The target was a thioredoxin domain-containing protein from Gammaproteobacteria. Its site comprised the region around the cysteine-containing thioredoxin motif and the neighbouring loops, where aromatic side chains and an accessible stretch of backbone were bordered by charged residues.

Target sequence: MAIRQGLPRAVVAPRALRKTPCWARVLLTLGLFSGVAPGIAASGDGVLAGFERPNVQLADYRGQVVLLHFWASWCAPCLREIPALEAFYNGPYRELAERGLVVLTVSNDFRIGDVRRFQTERTLSAPIFLDMLGSLHDEMKMIGLPATAVIGRDGQVVKRLYGSQDWESPAFRAMIEGYVAN

Starting minibinder, 73 residues: DEDDKNRLQFVFLFFKDGKLFPLIVDYNVKKEKILSISLFEAPSPEVIKELKVKFSEEEKKEILELVLEKLSQ

The two are predicted to dock like this:
Amino acid sequence: MAIRQGLPRAVVAPRALRKTPCWARVLLTLGLFSGVAPGIAASGDGVLAGFERPNVQLADYRGQVVLLHFWASWCAPCLREIPALEAFYNGPYRELAERGLVVLTVSNDFRIGDVRRFQTERTLSAPIFLDMLGSLHDEMKMIGLPATAVIGRDGQVVKRLYGSQDWESPAFRAMIEGYVAN
Amino acid sequence: DEDDKNRLQFVFLFFKDGKLFPLIVDYNVKKEKILSISLFEAPSPEVIKELKVKFSEEEKKEILELVLEKLSQ
């Protein structure tokens, strides 16, 4: 295995590590080995670390439909869709919330200070939680950002939405109403 | 926007000598193409510094493999 010029060794993972989960390759590259057991990676407790709010558990929302929306302040398409998400949250969401819809957002920013800086520049009224090492994003089997998991009333993921969404469109609203009706 | 619906951004966290190096990849899923690659050094909780790095064609190929592996999950 040759280390490529122009990149730190940590950027280029050895091909021999392709059979392990993506996050495990990062740990192996550091020479730090805490185990690659699925139980560690899938700690599975569904705890959402609060940003300037109490921690919650996803299990607390059983009986409700949850939109778990992943974003980051370094993510340009995430930031561009926030005004539409905000309009959804301050408009149609009000009635949908009475019917059991919950919107929770999760930042994959690397540092809490970046989320704090985001708040000085943007408005996002939905609750913000933290997933700074991406473990929840991986556990939920999300791919890239932005992404939204639709979690049914029984706590199961029923849909994964990838990329920016037309939050204000009638089609998006009809899709969400379909999940809420169940 | 239509372009934003086809864009996904990936982050790969690398650690070297106790420092965090986020690699951010902007990818267009419809065109199947990397739009940009940014490497950062995170020297403190408050500062992320973008490194001025030119990636070789082989390095770009390896980064694409990381993205494609994530997409195949």
């Amino acid at each position: 295995m040759a280390i490529r010029q122009g990149l730190p060794r940590a950027v280029v993972a050895p091909r021999a590590l392709r059979k392990t989960p993506c996050w495990a390759r990062v740990l192996l590259t550091l020479g730090l080995f805490s185990g690659v057991a699925p139980g560690i990676a899938a700690s599975g407790d569904g705890v959402l670390a609060g940003f300037e709010r109490p921690n919650v558990q996803l299990a607390d929302y059983r009986g409700q439909v949850v939109l778990l929306h992943f974003w980051a302040s370094w993510c340009a398409p995430c930031l561009r869709e926030i005004p539409a998400l905000e309009a959804f949250y301050n408009g149609p969401y009000r009635e949908l919330a009475e019917r059991g819809l919950v919107v929770l957002t999760v930042s994959n920013d690397f540092r809490i200070g970046d989320v704090r800086r985001f708040q000085t520049e943007r408005t996002l009224s939905a609750p913000i939680f933290l997933d700074m090492l991406g473990s929840l994003h991986d556990e939920m089997k999300m791919i890239g950002l932005p992404a939204t998991a639709v979690i049914g009333r029984d706590g199961q993921v029923v849909k994964r939405l990838y990329g920016s969404q037309d939050w204000e469109s009638p089609a998006f609203r009809a899709m969400i109403e379909g999940y809420v009706a169940n | 926007d239509e372009d934003d619906k086809n864009r996904l951004q990936f982050v790969f966290l690398f650690f070297k000598d106790g420092k965090l190096f986020p690699l951010i990849v902007d990818y267009n899923v419809k065109k199947e193409k990397i739009l940009s690659i940014s490497l950062f050094e995170a020297p403190s909780p408050e500062v992320i510094k973008e490194l001025k790095v030119k990636f070789s064609e082989e390095e770009k190929k390896e980064i694409l493999e990381l993205v494609l592996e994530k997409l195949s999950q």

All structures were predicted, and each outcome came from comparing modelled interfaces rather than from measurement.

In the starting design, the binder's first strand hydrogen-bonded to the backbone of target L145 and laid side chains against target W74, F110, L133, I143 and Y162. The second strand also covered target W74 and F110, and a loop met target R111. Binder D4, K5 and K70 formed salt bridges with target R80, D166 and D138, respectively. Each candidate was made from, and compared with, the best design so far, termed the incumbent.

Candidate 1 combined Q9A and K16R in the first strand with I48V in the loop. Binder Q9 had contacted target C75 and P77 and made the backbone bond to target L145, K16 had grazed target P8, and I48 had rested on target F110 and R111. Introducing these substitutions greatly raised predicted affinity, and the candidate became the incumbent. In a shifted pose, A9 kept the backbone bond and the contact with target C75, R16 lay against target L7 and V12, and V48 retained target R111. A small side chain may have let the strand settle more easily beside the motif, although no single substitution could be credited.

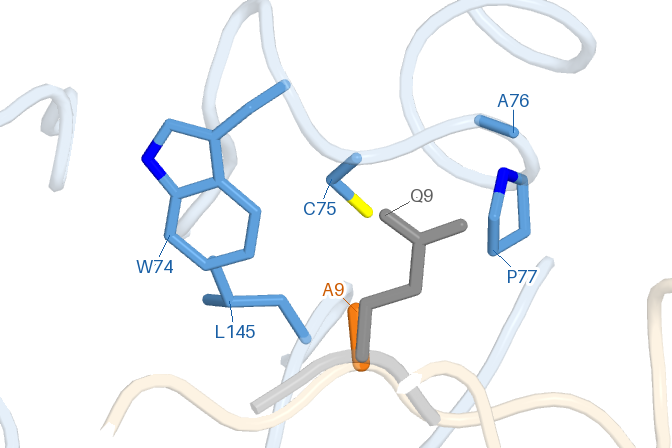
Q9A beside target W74, C75, P77 and L145, with the old side chain in gray, the new one in orange and target residues in blue. These views use one predicted model apiece and draw its polar contacts as dashes; the description keeps to bonds found in a majority of the models.

Candidate 2 carried V11L in the first strand and E46T in the loop. Binder V11 had touched target W74, and E46 had made a backbone hydrogen bond to target R111. Swapping in the pair gave a stronger predicted binder, and both were kept. L11 reached target F110 as well as W74, whereas T46 had no persistent partner. The longer leucine plausibly spanned the two aromatic rings better, but its effect was not separated from that of E46T.

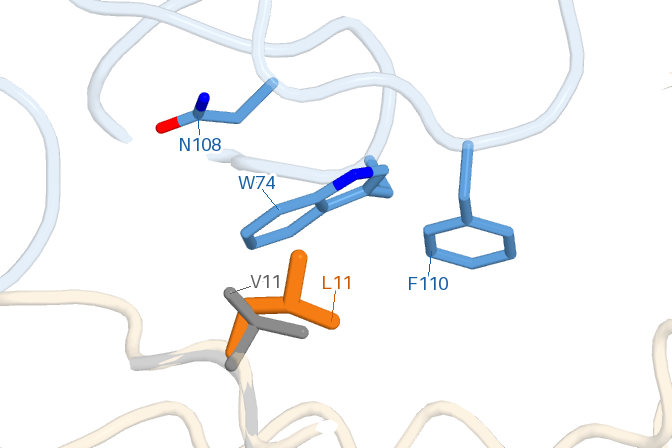
V11L near target W74, N108 and F110, with the old binder overlaid on the new pose.

Candidate 3 contained only R16Q, at a first-strand position where arginine had brushed target R18 and K19. The computed consequence for complex formation was a gain, and Q16 was carried forward. Glutamine made no lasting contact, so the benefit may have come from withdrawing a positive charge from the vicinity of the target's basic N-terminal segment.

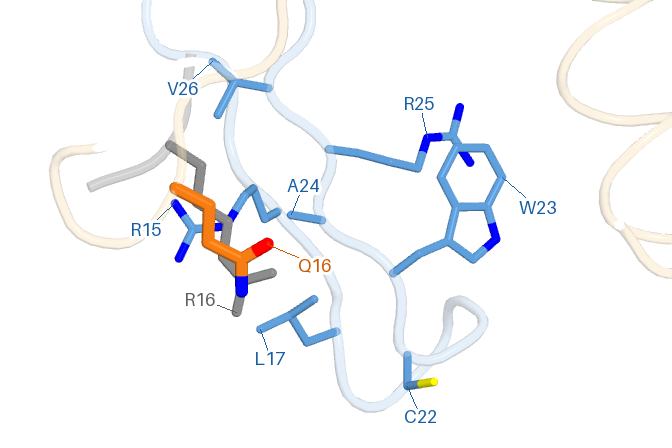
R16Q with target R15, L17, W23 and R25.

Candidate 4 paired K5Y in the first helix with Q16Y. Binder K5 had formed a salt bridge with target D166, while Q16 had been free of the target. This variant was predicted to bind less well and was set aside. Y5 lay along target S164, Q165 and D166, and Y16 met target T20. The added aromatic contacts may not have compensated for the lost charge pair.

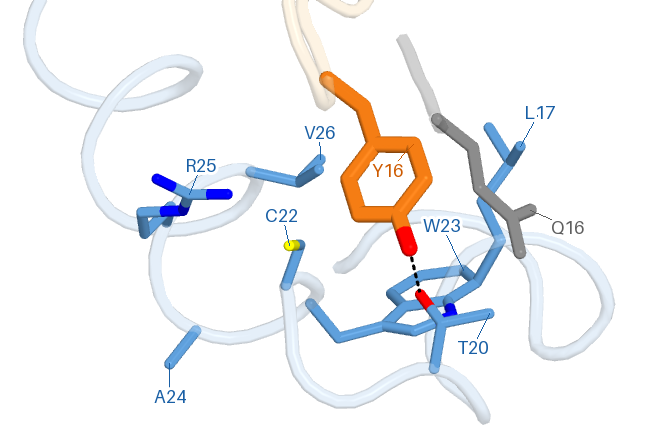
Q16Y with target L17, T20, C22 and W23.

Candidate 5 altered adjacent first-strand residues through F14D and F15W. Neither phenylalanine had consistently touched the target in the incumbent. Introducing the two substitutions lowered predicted affinity, and neither was retained. D14 only skimmed target C22, W23 and L27, and W15 found no partner. A carboxylate near these nonpolar groups was possibly unfavourable, and aspartate generally suits strands poorly, though the bulkier tryptophan could also have contributed.

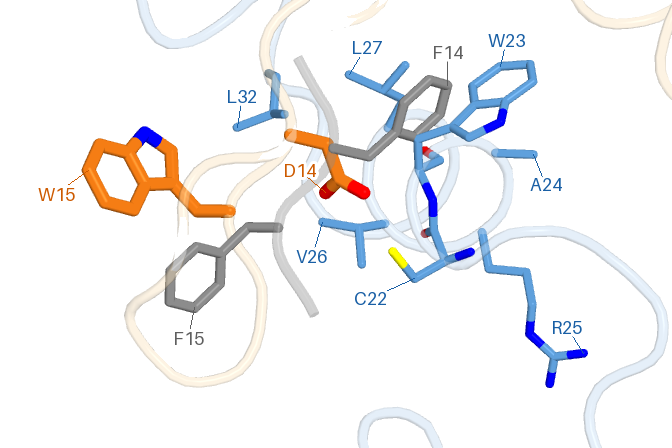
F14D and F15W with target C22, W23, L27 and L32.

Candidate 6 made the single substitution L13K, where the first-strand leucine had sat against target L133. Swapping in lysine left a weaker predicted binder, so the incumbent stood. K13 still touched target L133 and added a hydrogen bond to its backbone. That bond apparently did not repay the cost of putting a charge into a leucine-to-leucine contact.

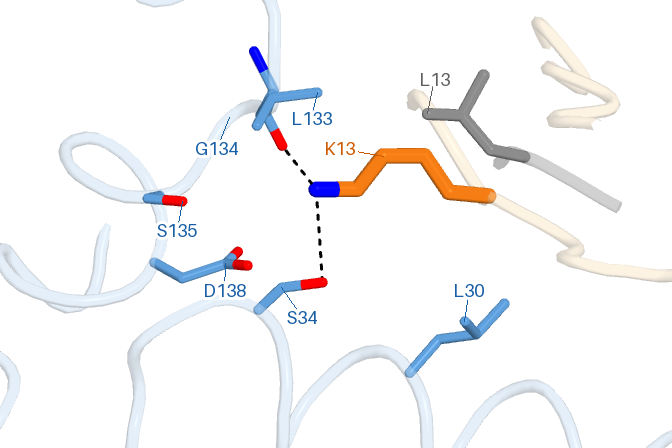
L13K beside target L133, G134, S135 and D138.

Candidate 7 combined F10M in the first strand with L39M in the third. Binder F10 had covered target I143 and G144, and L39 had lacked a regular partner. The modelled consequence was a loss in binding, and the pair was dropped. M10 scarcely reached target I143 and G144, while M39 picked up target L7 and P8. A flat ring probably covered the surface at the glycine better than a flexible chain did, although F10M was not examined alone.

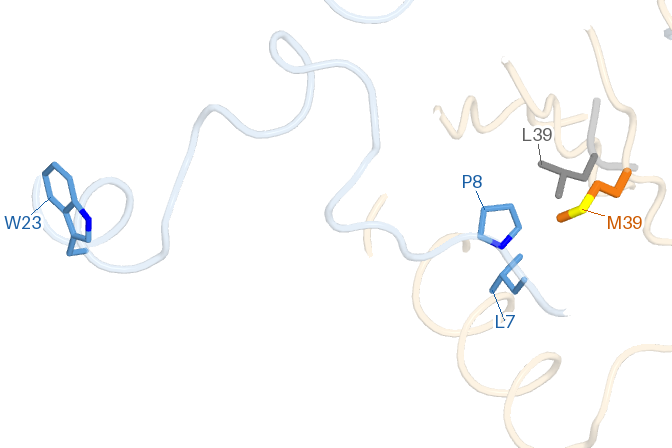
L39M with target L7, P8 and W23.

Candidate 8 carried E59D in the second helix, where glutamate had made no sustained contact. The variant was predicted to bind about equally well and did not displace the incumbent. D59 likewise stayed clear of the target, consistent with a charge-preserving change outside the interface.

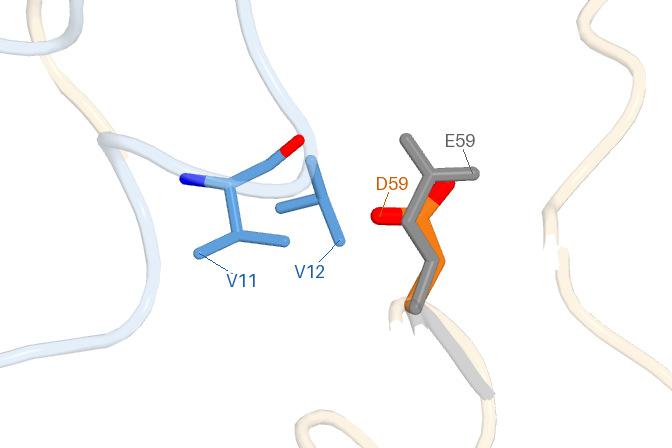
E59D with target V11 and V12, the old binder being overlaid on the new pose.

Candidate 9 brought together L8I in the first strand, F40W in the third and E59K. Binder L8 had contacted target Y162, F40 had leaned on target F110, and E59 had been unengaged. Introducing all three sharply lowered predicted affinity, and none was kept. I8 touched target G144 in place of Y162, and neither W40 nor K59 held a contact. The loss of packing against two target aromatics offered a likely explanation, though an effect of the charge reversal could not be excluded.

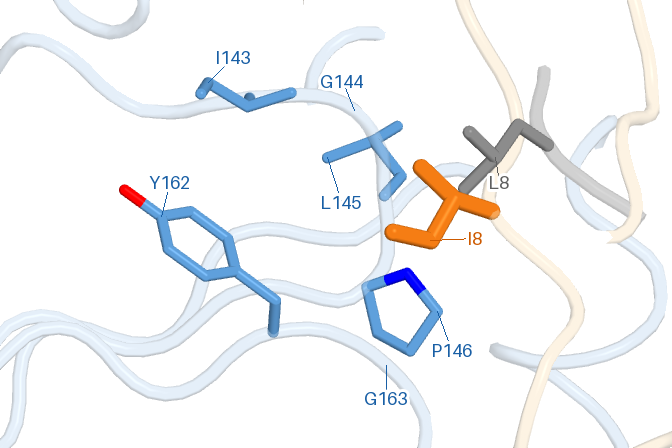
L8I among target G144, L145, P146 and Y162.

Candidate 10 paired P22K in the second strand with the reversion V48I. Binder P22 and V48 had both adjoined target F110, with V48 also meeting target R111. Swapping these in produced a much weaker predicted binder, which was discarded. The new residues kept the same partners, but binder L11 lost target W74 and binder L13 lost target L133. Extra bulk or charge around target F110 may have pushed the first strand off its hydrophobic contacts.

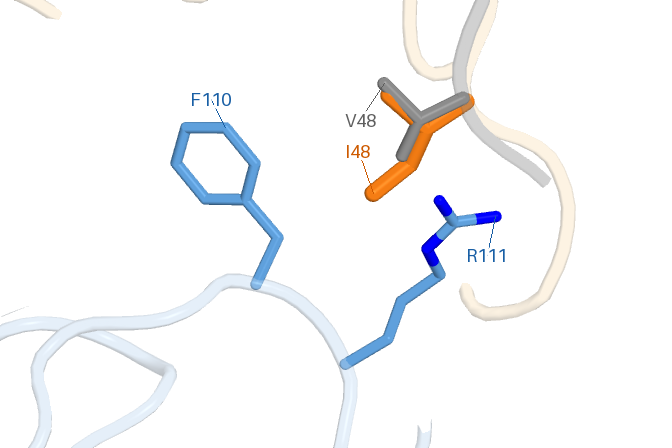
V48I beside target F110 and R111, with the old binder overlaid on the new pose.

Candidate 11 restored two starting residues through Q16K and V48I. Binder Q16 had had no stable partner, and V48 had lain against target F110 and R111. The computed result was a loss in binding, leaving the incumbent in place. K16 lightly touched target P8, and I48 had the same partners as valine. These contacts explained little, although renewed positive charge near the target's basic segment may have mattered.

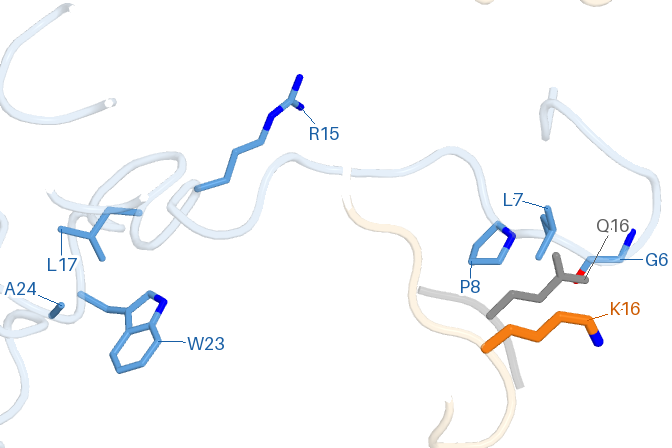
Q16K with target L7, P8, R15 and L17.

Candidate 12 changed the second strand through F21Y and D26H. Neither original residue had reliably contacted the target. The variant was predicted to bind better and became the incumbent. Y21 remained unengaged, whereas H26 hydrogen-bonded to the backbone of target A76, within the thioredoxin motif. This bond was a plausible source of the gain, but the substitutions were not assessed separately.

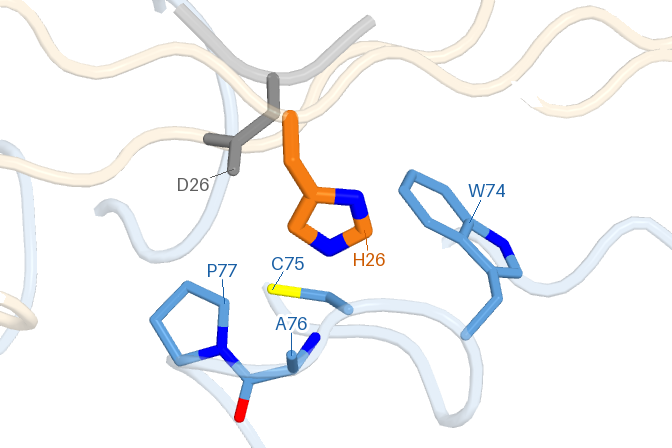
D26H beside target W74, C75, A76 and P77.

Candidate 13 combined Q16R with P45I in the loop. Binder Q16 had stood apart from the target, and P45 had made glancing contact with target R111. Introducing the pair greatly reduced predicted affinity, and it was rejected. The binder adopted a different pose, in which I45 made a backbone hydrogen bond to target R111 and R16 had no settled partner. Loss of the proline's restraint on the loop, the restored charge, or both may have been responsible.

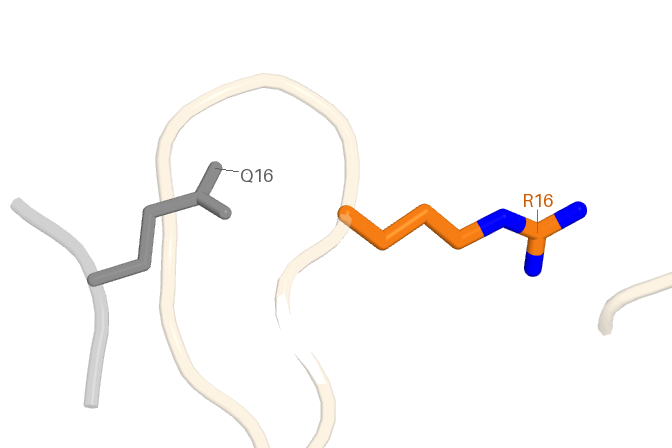
Q16R with the old binder overlaid on the new pose and no target residue near enough to be drawn.

Candidate 14 carried Q16R together with A42I in the third strand and T46G in the loop. None of the replaced residues had maintained a target contact. Swapping in the three left a far weaker predicted binder, and the incumbent was retained. R16 lay near the like-charged target R15, while I42 and G46 just reached target F110 and R111, respectively. Binder L13 also lost target L133, and binder F40 lost target F110. Repulsion, crowding and a looser loop were all possible causes.

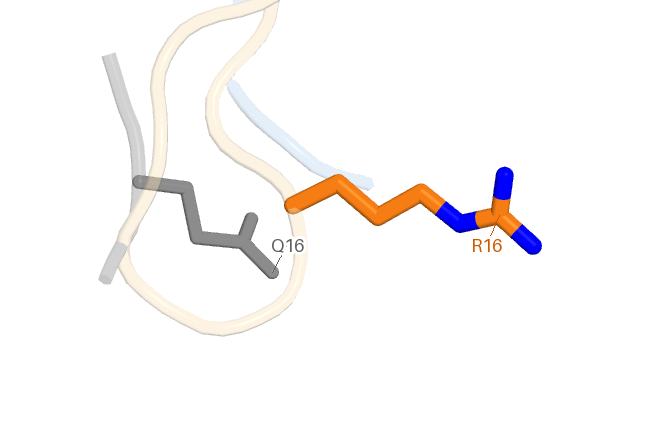
Q16R after superposition of the old binder on the new pose, with no target residue within drawing range.

Candidate 15 paired L11I with P22R. Binder L11 had bridged target W74 and F110, and P22 had abutted target F110. The predicted consequence for complex formation was a large loss, and neither substitution was adopted. Both new residues kept the same partners, so the contacts did not account for the result. A β-branched residue at position 11 may have fitted less well, as valine perhaps had, and a long cation at position 22 echoed candidate 10.

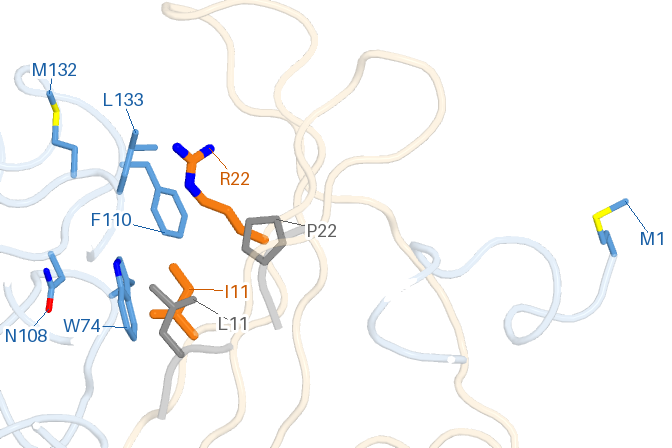
L11I and P22R among target W74, F110, M132 and L133.

Candidate 16 combined A9M with E59M. Binder A9 had nestled against target W74 and C75 while bonding to the backbone of target L145, and E59 had lain outside the interface. The variant was predicted to bind far less well and was not kept. M9 preserved those interactions and reached target P77, and M59 met target L7. However, binder R7, H26 and F40 lost their respective contacts with target P77, A76 and F110. A long side chain at position 9 may have wedged the binder away from the motif, in keeping with the earlier gain when glutamine was removed, although neither change was isolated.

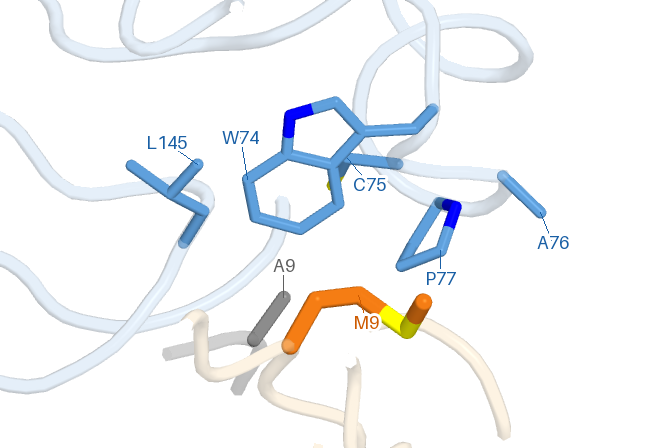
A9M beside target W74, C75, A76, P77 and L145.

Candidate 12 was the best design overall and was predicted to bind far better than the starting design. It carried Q9A, V11L, K16Q, F21Y, D26H, E46T and I48V, and its interface was modelled with confidence.

Final sequence: DEDDKNRLAFLFLFFQDGKLYPLIVHYNVKKEKILSISLFEAPSPTVVKELKVKFSEEEKKEILELVLEKLSQ

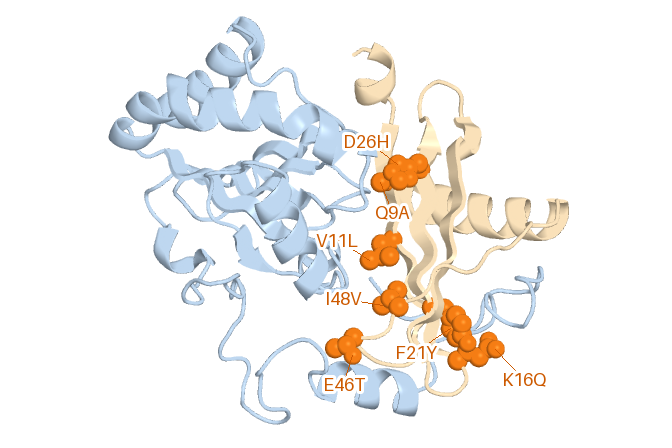
The final complex, with the target in pale blue, the binder in pale orange and side chains that differ from the start as orange spheres.

Taken together, the predictions favoured a binder strand hydrogen-bonded to the backbone of target L145, with a residue as small as alanine at binder position 9. Hydrophobic side chains flanked it: L8 against target Y162, the F10 ring over target I143 and G144, L11 across target W74 and F110, and L13 against target L133. Binder P22, I24, F40 and V48 completed a nonpolar enclosure of target F110. At the rim, the favoured design bonded H26 to the backbone of target A76, kept the salt bridges of binder D4, K5 and K70, and placed neutral glutamine at position 16.

The predictions disfavoured lysine at binder position 13 and arginine at 16, each established by a single substitution. Combined substitutions argued more tentatively against bulk at 9, β-branching at 8 and 11, long cations at 22, larger residues at 40 and 48, and removal of K5, F10 or P45 from the binder. Contacts with the target's N-terminal segment changed from pose to pose and were a poor guide to outcome, and new ones there did not offset losses at the core of the site.